Side-chain swaps in a minibinder against a lipocalin family protein

The target is a lipocalin family protein from Acidobacteriaceae.

Target sequence: MLKQMRETIGIGFMCLSLLALPSAIQSQTVTPVPKLDLYKFTGTWYEIARYPNKRQKHCTSDATILIAKGDKTDHIQIVSSCETKTPYADVKNGTGKAQDKSGDGKLKVSYMWPFTSKYWVLGYGENYSWLLIGSPNHKNLWILSKTPSLKPELLSEIQARATAEGFSLAKLVITRQTAR

Starting binder, a 69-residue minibinder: SAKEEADRKFNRQQRRLAEIRVLSKGKAPAEMEALYAEYDAVKGDAKKGQAFFDKHFDRLEEFLAELEQ

Backbone model:
């Protein structure tokens, strides 16, 4: 097989590999959704997958996030929770706000003042059944869902959307969700 | 095991309380604010935290149901 493919690839590689190979992972501008409905954005979300990150380094399973309205227009309150190796859940409170008045998917989130991070909503499913959230520097990525799991086909579609925005899937960790 | 189930229950209760506190911010009755303070005083101790929920979690769930109406 490899020997036969190498001989075929000698000609076909020049035709197919040079023309059909997309660029590998490259840094690209991250595109937030043009409109974020804060009513549909609020609620409890199950984490389906994430990039490893400092805030969640102790999480072993069952990561969830509550998003609730904040005290001001375009502000949100956040409760991030997960199971750990200890009898204590890792529960962190955060706040967020729209990055500007456009109504788009750009948010700034803080779990400890004065530090903020850019969290941009890159996509969502019908009736906000799932969310894709990433940072513009490609260092953070989350897939969230109203349900604790997604059908493999849907998960693959969301991952392809992340790849189109320049996010590598190699770092993506699938979050274990157990019965609640 | 029974220990693993108890730990999972305790973790779920901790998450629930944190959610209730956020959903009720600025509008929690004095009774609930007192429960929040009581938990804060013991949350660093797993046995005391579990005892707190054994005593109060039903009331916290009742309040959550009221908030969701």
């Amino acid at each position: 097989m490899l020997k036969q493919m190498r001989e075929t690839i000698g000609i076909g590689f020049m035709c197919l590999s040079l023309l059909a190979l997309p660029s590998a992972i490259q840094s690209q501008t991250v595109t937030p959704v043009p409109k974020l409905d804060l009513y549909k954005f609020t609620g409890t979300w199950y984490e389906i997958a994430r990039y490893p990150n400092k805030r969640q380094k102790h999480c072993t399973s069952d990561a969830t996030i509550l998003i609730a309205k904040g005290d001001k227009t375009d502000h949100i309150q956040i409760v991030s929770s997960c199971e750990t190796k200890t009898p204590y859940a890792d529960v962190k409170n955060g706040t967020g706000k729209a990055q500007d008045k456009s109504g788009d998917g750009k948010l700034k989130v803080s779990y400890m003042w004065p530090f903020t991070s850019k969290y941009w909503v890159l996509g969502y499913g019908e009736n906000y059944s799932w969310l894709l959230i990433g940072s513009p520097n490609h260092k953070n990525l989350w897939i969230l869902s109203k349900t604790p799991s997604l059908k493999p086909e849907l998960l693959s579609e969301i991952q392809a959307r992340a790849t189109a925005e320049g996010f590598s899937l190699a770092k993506l960790v699938i979050t274990r969700q157990t019965a609640r | 095991s029974a220990k693993e189930e108890a730990d999972r229950k305790f973790n779920r209760q901790q998450r629930r309380l944190a959610e209730i506190r956020v959903l009720s911010k600025g509008k929690a009755p004095a009774e609930m604010e007192a429960l929040y303070a009581e938990y804060d005083a013991v949350k660093g101790d797993a046995k005391k935290g579990q005892a707190f929920f054994d005593k109060h979690f039903d009331r916290l769930e009742e309040f959550l149901a009221e908030l969701e109406q």

Every structure and binding effect described here is predicted by computation rather than measured.

The first trial makes the swap Arg15→Asp in the binder's first helix, where arginine rests against the target's Ser81. The modeled complex suggests that this loosens binding relative to the starting design, which remains the reference, the design each trial builds on and is compared with. The variant has no reliable pose. A short acid may be unwelcome near the target's own acidic Asp62 and Glu83.

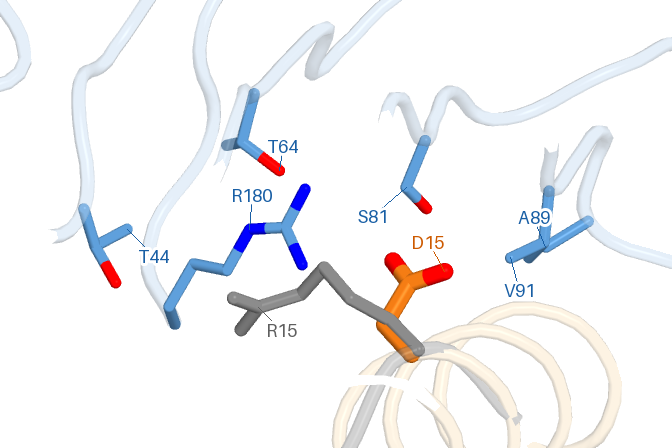
Arg15→Asp near the target's Thr64, Ser81 and Ala89, with the old side chain gray, the new one orange and target residues blue. Each close-up shows one of several predicted models, with close polar atoms joined by dashes; the text goes by what most predictions agree on, which may be fewer bonds.

One turn along the helix, Glu19→Gln removes the charge from a side chain that packs against the target's Leu66. The variant's predicted binding underperforms the reference. Its placement is uncertain, and the original packing contact does not explain why the charge should matter.

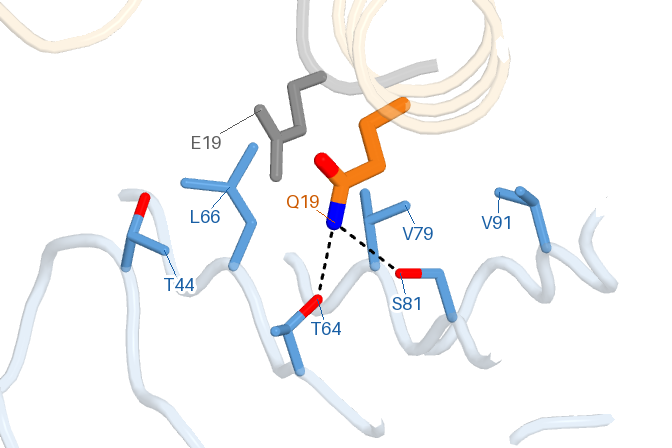
Glu19→Gln beside the target's Thr64, Leu66, Val79 and Ser81.

The next trial pairs Gln14→Tyr with Arg15→Lys, replacing residues that touch the target's Tyr88 and Ser81, respectively. For this pair, predicted binding is much higher, and the variant becomes the reference. The binder shifts, with Tyr14 still against Tyr88. Lys15 hydrogen-bonds to the target's Thr64, Ser81 and Asp62 backbone, and packs along Ser81, Cys82, Glu83 and Ala89. The binder's Glu19 gains hydrogen bonds to Thr64 and Ser81, while its Asn11 loosens its hold on Glu83 and Ala89. Lysine's slender tip may fit this polar patch well, but the trial cannot apportion credit between the swaps.

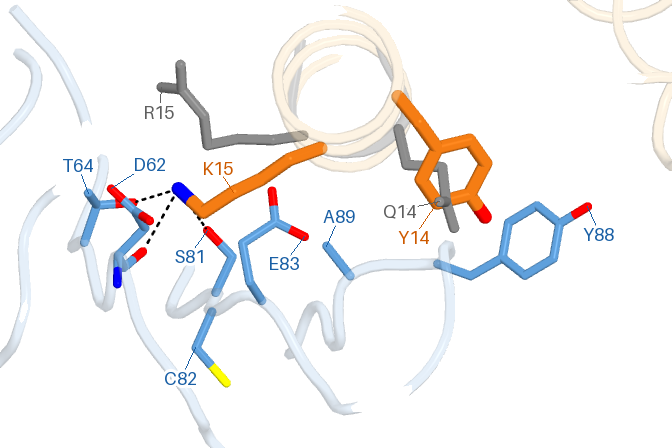
Gln14→Tyr and Arg15→Lys among the target's Asp62, Thr64, Ser81, Glu83 and Tyr88.

In the loop after the first helix, Lys27 only grazes the target's Gln77. Lys27→Gln, applied to this binder, is predicted to yield a looser binder and is set aside. Glutamine finds no lasting partner, and the binder's Leu23 and Lys43 lose their packing on the target's Ala68 and Tyr88. The cost may therefore be indirect.

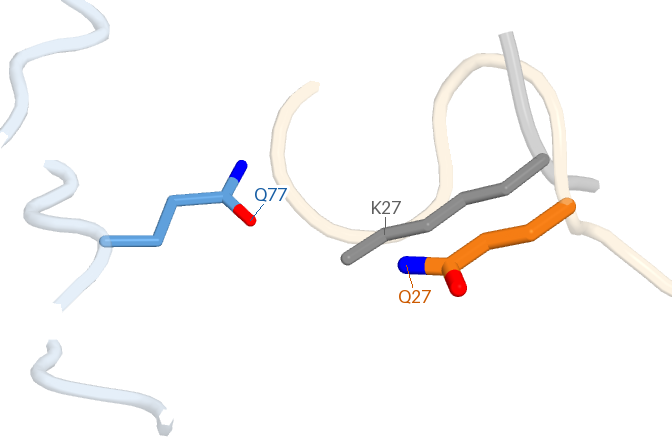
Lys27→Gln near the target's Gln77.

Lys15→Leu replaces the amine that hydrogen-bonds to the target's Asp62, Thr64 and Ser81. The modeled complex suggests that the swap greatly loosens binding, so lysine stays. No dependable pose emerges. Leucine offers hydrocarbon for packing, but probably lacks the reach and the hydrogen-bond donor that this patch favors.

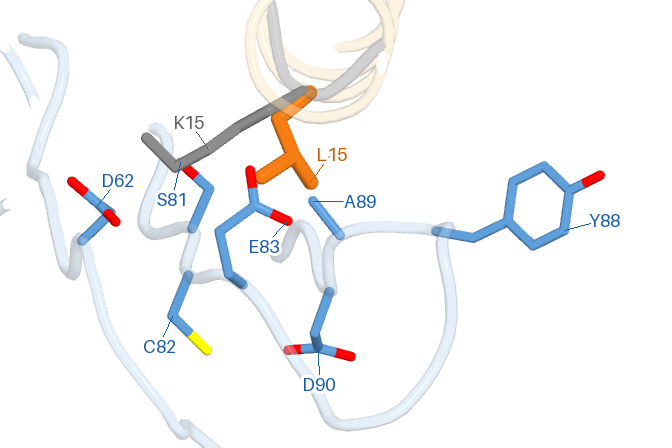
Lys15→Leu near the target's Asp62, Ser81, Cys82 and Glu83.

Leu23→Tyr enlarges a first-helix residue lying on the target's Leu66, Ala68, Gln77 and Val79. The variant's computed binding parallels the reference, which is retained. Tyrosine keeps Leu66 and Ala68 but leaves Gln77 and Val79. This largely nonpolar strand surface seems to accommodate the ring without rewarding it.

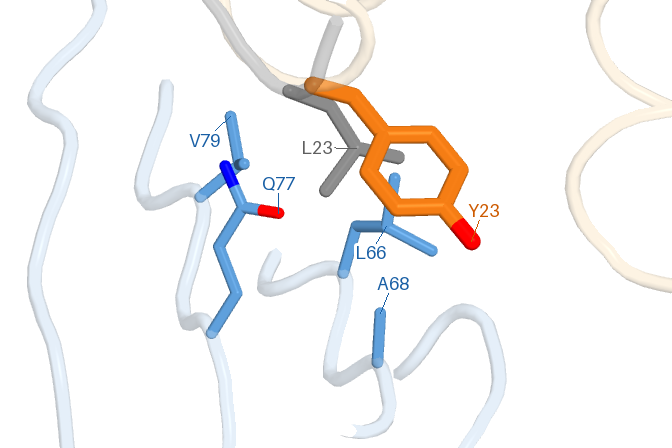
Leu23→Tyr over the target's Leu66, Ala68, Gln77 and Val79.

Tyr14→Phe removes only the hydroxyl from the binder's ring that packs on the target's Tyr88. For this swap, predicted binding is much lower, and the reference stands. The variant cannot be placed with confidence. A polar tip may matter here, although the tyrosine shows no hydrogen bond to the target that would account for the loss.

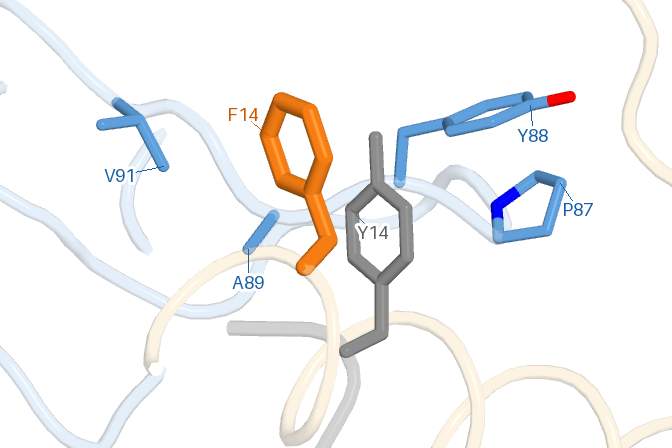
Tyr14→Phe beside the target's Pro87, Tyr88 and Ala89.

Leu23→Phe tries another ring in place of the leucine on the target's Leu66, Ala68, Gln77 and Val79. It is predicted to yield a looser binder, so leucine is kept. Phenylalanine preserves these contacts and adds a backbone hydrogen bond to Gln77, while the binder's Lys43 comes off the target's Tyr88. The contacts do not explain why it fares worse than tyrosine.

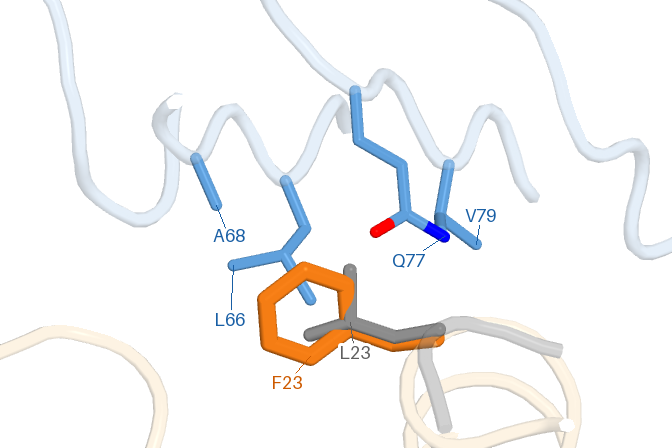
Leu23→Phe over the target's Leu66, Ala68, Gln77 and Val79.

Early in the first helix, Arg8→Lys conserves the charge of a residue that just brushes the target's Thr178. The modeled complex suggests that binding loosens sharply, and arginine remains. Lysine makes no persistent contact, and the binder's Leu23 leaves the target's Ala68. These small changes do not account for so large an effect.

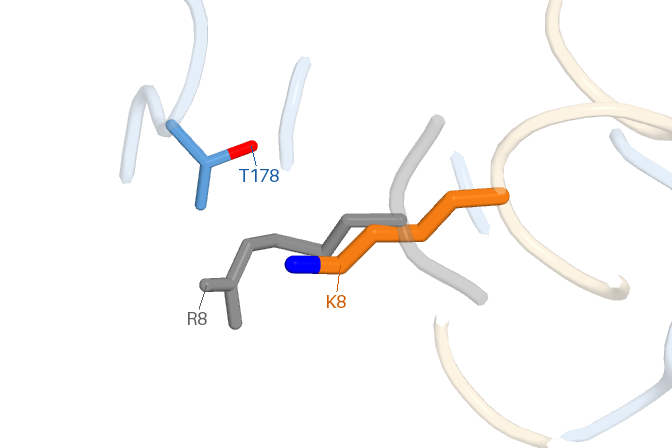
Arg8→Lys near the target's Thr178.

Leu23→Thr puts a small polar residue where leucine covers the target's Leu66, Ala68, Gln77 and Val79. The variant's predicted binding falls far short of the reference, and the swap is dropped. Its pose is unreliable. Since leucine and both rings fare better, the site probably needs more nonpolar bulk than threonine supplies.

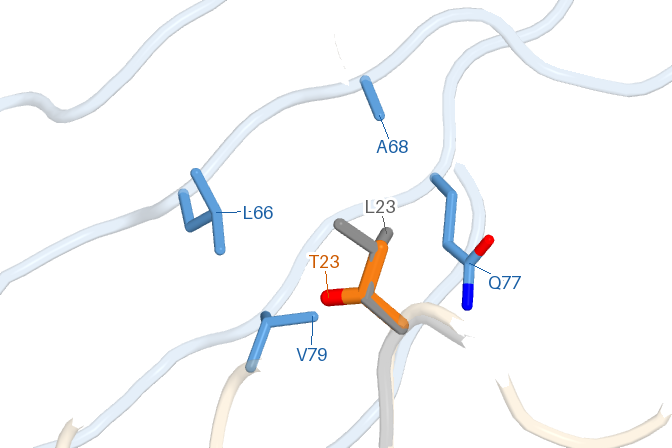
Leu23→Thr near the target's Leu66, Ala68, Gln77 and Val79.

Asn11→Gln lengthens a first-helix amide that sits at the edge of contact with the target's Glu83 and Pro87. For this swap, predicted binding is higher, and the variant becomes the reference. Gln11 packs on Pro87, though the binder's Lys43 loses its packing on the target's Tyr88. The extra methylene probably closes a gap to this loop while keeping a polar end.

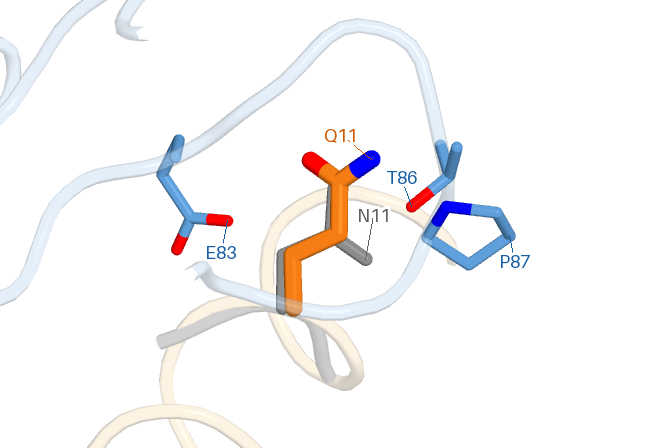
Asn11→Gln beside the target's Glu83, Thr86 and Pro87.

Met32→Ile alters a residue in the binder's second helix that has no regular contact with the target. The expected result is a binder about equivalent to the reference, which stays in place. Isoleucine also makes no contact, consistent with a conservative change away from the interface.

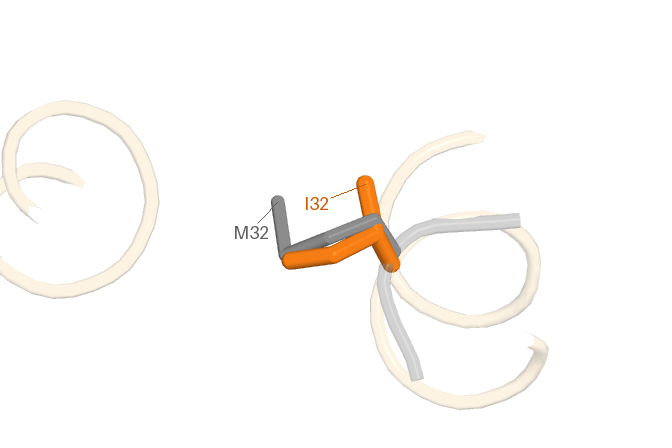
Met32→Ile, with no target residue near enough to be drawn.

Tyr14→Gln restores the starting residue in place of the ring against the target's Tyr88, now with Lys15 and Gln11 present in the binder. The modeled complex suggests that this greatly tightens binding, giving a new reference. The pose shifts, and Gln14 hydrogen-bonds to the backbone of the target's Pro87 and Ala89 while packing on Tyr88 and Ala89. The binder's Asp7 reaches Pro87 and its Arg8 forms salt bridges with Asp62 and Glu83, although its Lys15 gives up the hydrogen bonds to Asp62 and Ser81. An amide can both donate and accept hydrogen bonds, which likely suits the exposed loop backbone. The result also hints that the earlier paired gain owed more to lysine than to tyrosine.

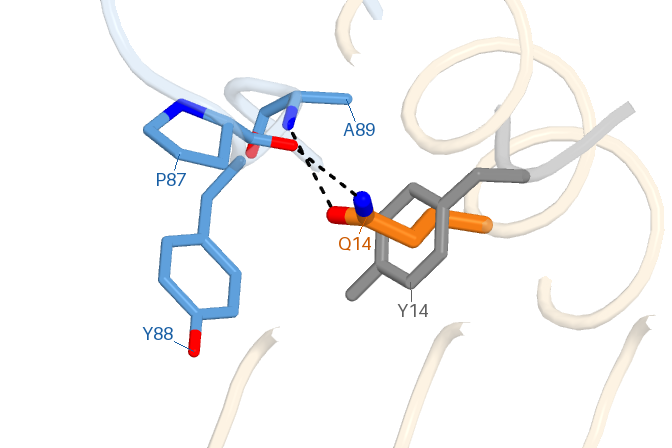
Tyr14→Gln against the target's Pro87, Tyr88 and Ala89.

Arg8→Leu replaces a binder residue that now pairs with the target's Asp62 and Glu83, hydrogen-bonds to Thr178 and lies near the like-charged Arg176. The variant's predicted binding is on a par with the reference, so arginine is retained. Leucine simply packs on Glu83. Relief from repulsion may offset the lost salt bridges, though this leaves lysine's poor showing in the earlier pose unexplained.

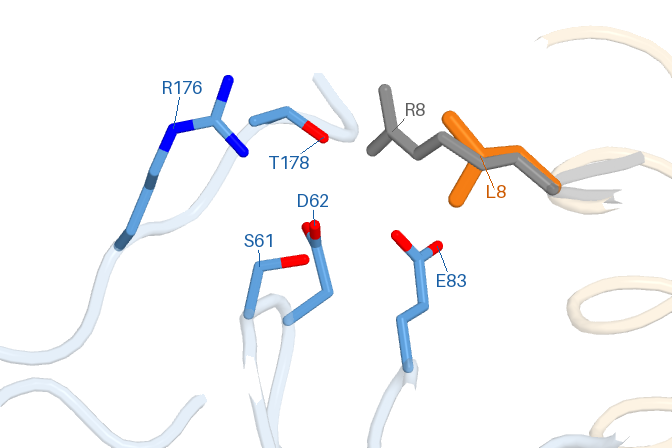
Arg8→Leu among the target's Asp62, Glu83, Arg176 and Thr178.

Glu19→Gln returns together with Glu68→Leu. The binder's Glu19 packs on the target's Leu66 and Val79, whereas Glu68, in its third helix, has no stable contact. For the pair, predicted binding is much lower, and neither swap is kept. In a shifted pose, Gln19 touches Val79 and hydrogen-bonds to Ser81, and Leu68 packs on the target's Gly43, Leu66 and Ala68. The binder loses its Arg8 salt bridges and its Asp7 contact with Pro87. The new patch may draw it into a poorer seat, but neither swap can be blamed alone.

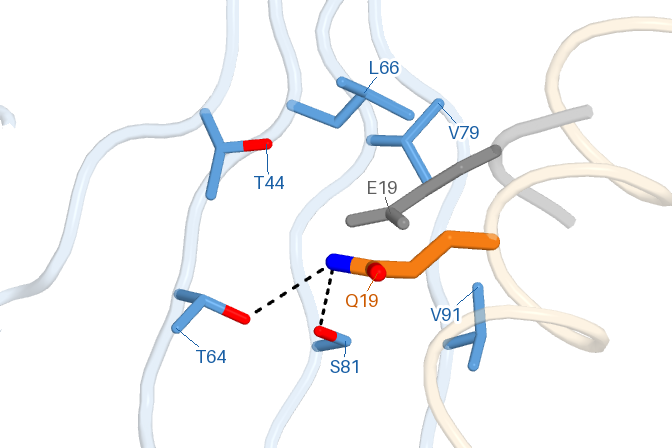
Glu19→Gln near the target's Leu66, Val79 and Ser81.

Lys43→Ile changes a binder loop residue whose backbone hydrogen-bonds to the target's Tyr88. It is predicted to yield a much looser binder, and lysine stays. Isoleucine scarcely reaches Tyr88, and the binder shifts, again losing the Arg8 salt bridges and Asp7 packing even as Lys15 regains hydrogen bonds. Branching close to the backbone may disfavor the loop shape that meets Tyr88.

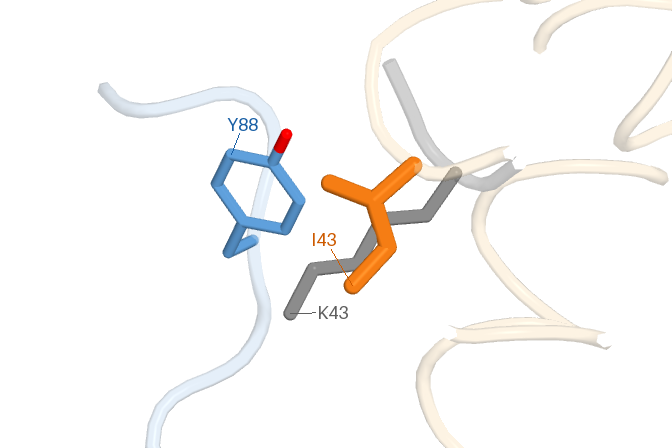
Lys43→Ile near the target's Tyr88.

Gln14→Ile replaces the amide that bonds to the backbone of the target's Pro87 and Ala89 and packs on Tyr88. The modeled complex suggests a large loss of binding, so glutamine remains. Isoleucine has no sustained contact. In the altered pose, the binder's Gln11 and Arg12 find new hydrogen bonds, but its Arg8 salt bridges and Asp7 packing disappear. Like phenylalanine, isoleucine lacks a polar tip, which this position appears to favor.

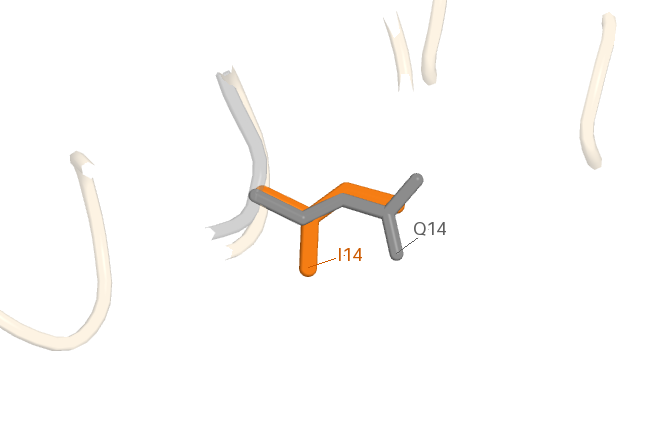
Gln14→Ile, with no target residue close enough to be shown.

Glu19→Arg reverses the charge of the binder residue lying on the target's Leu66 and Val79. The variant's predicted binding underperforms the reference, and glutamate is kept. Arginine touches only Leu66, and the binder's Lys15 leaves Thr64 for Ala89 and the Asp62 backbone. Since glutamine also fares poorly, the negative charge may help, perhaps by positioning Lys15 one helical turn away.

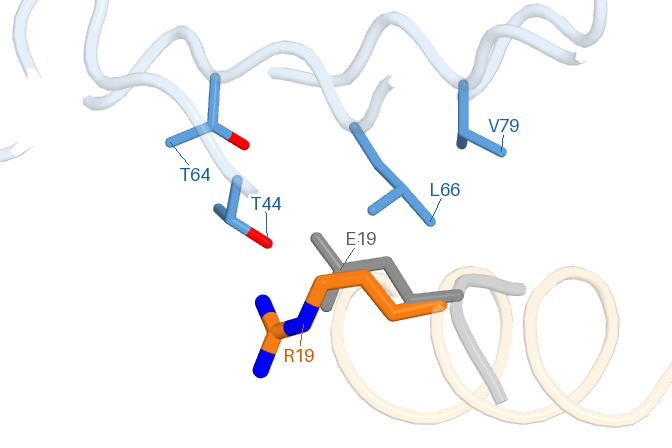
Glu19→Arg near the target's Thr64, Leu66 and Val79.

The best design overall carries Asn11→Gln and Arg15→Lys, with Gln14 restored. It is predicted to bind far better than the starting design, and its modeled interface is confident.

Final binder: SAKEEADRKFQRQQKRLAEIRVLSKGKAPAEMEALYAEYDAVKGDAKKGQAFFDKHFDRLEEFLAELEQ

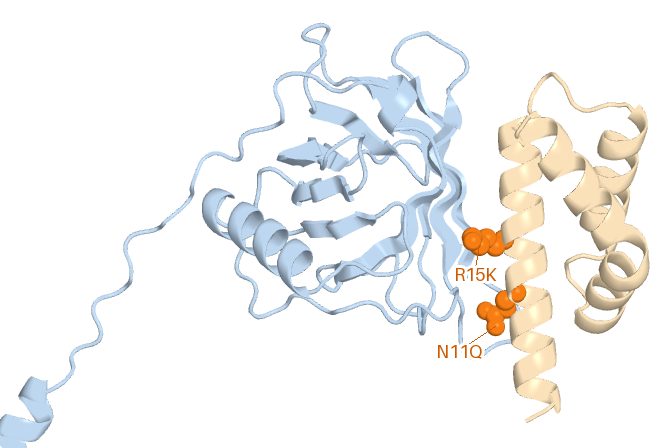
The final complex, with the target pale blue, the binder pale orange and side chains that differ from the start as orange spheres.

The predictions favor a binder that meets the target's loop from Glu83 to Ala89 with long, polar side chains. Glutamine at binder position 11 packs along the loop and bonds to the Thr84 and Thr86 backbone, while glutamine at 14 bonds to the Pro87 and Ala89 backbone. The binder's Phe10 packs on Pro87 and Tyr88, and its backbone at 43, 44 and 46 hydrogen-bonds to Tyr88. On the target's strands, the predictions favor lysine at binder position 15 against Thr64 and Ser81, glutamate at 19 over Leu66 and Val79, and leucine or tyrosine at 23 on Leu66. Position 8 accepts arginine or leucine beside the target's Glu83. The binder's Val22 packing and its Arg12 and Lys25 salt bridges, to the target's Glu83 and Asp71, are present but untested.

The predictions disfavor purely nonpolar residues at binder positions 14 and 15, aspartate at 15, loss of the acid at 19, and threonine or phenylalanine at 23. They also disfavor isoleucine at 43, lysine at 8 and glutamine at 27, so even residues with little side-chain contact deserve caution.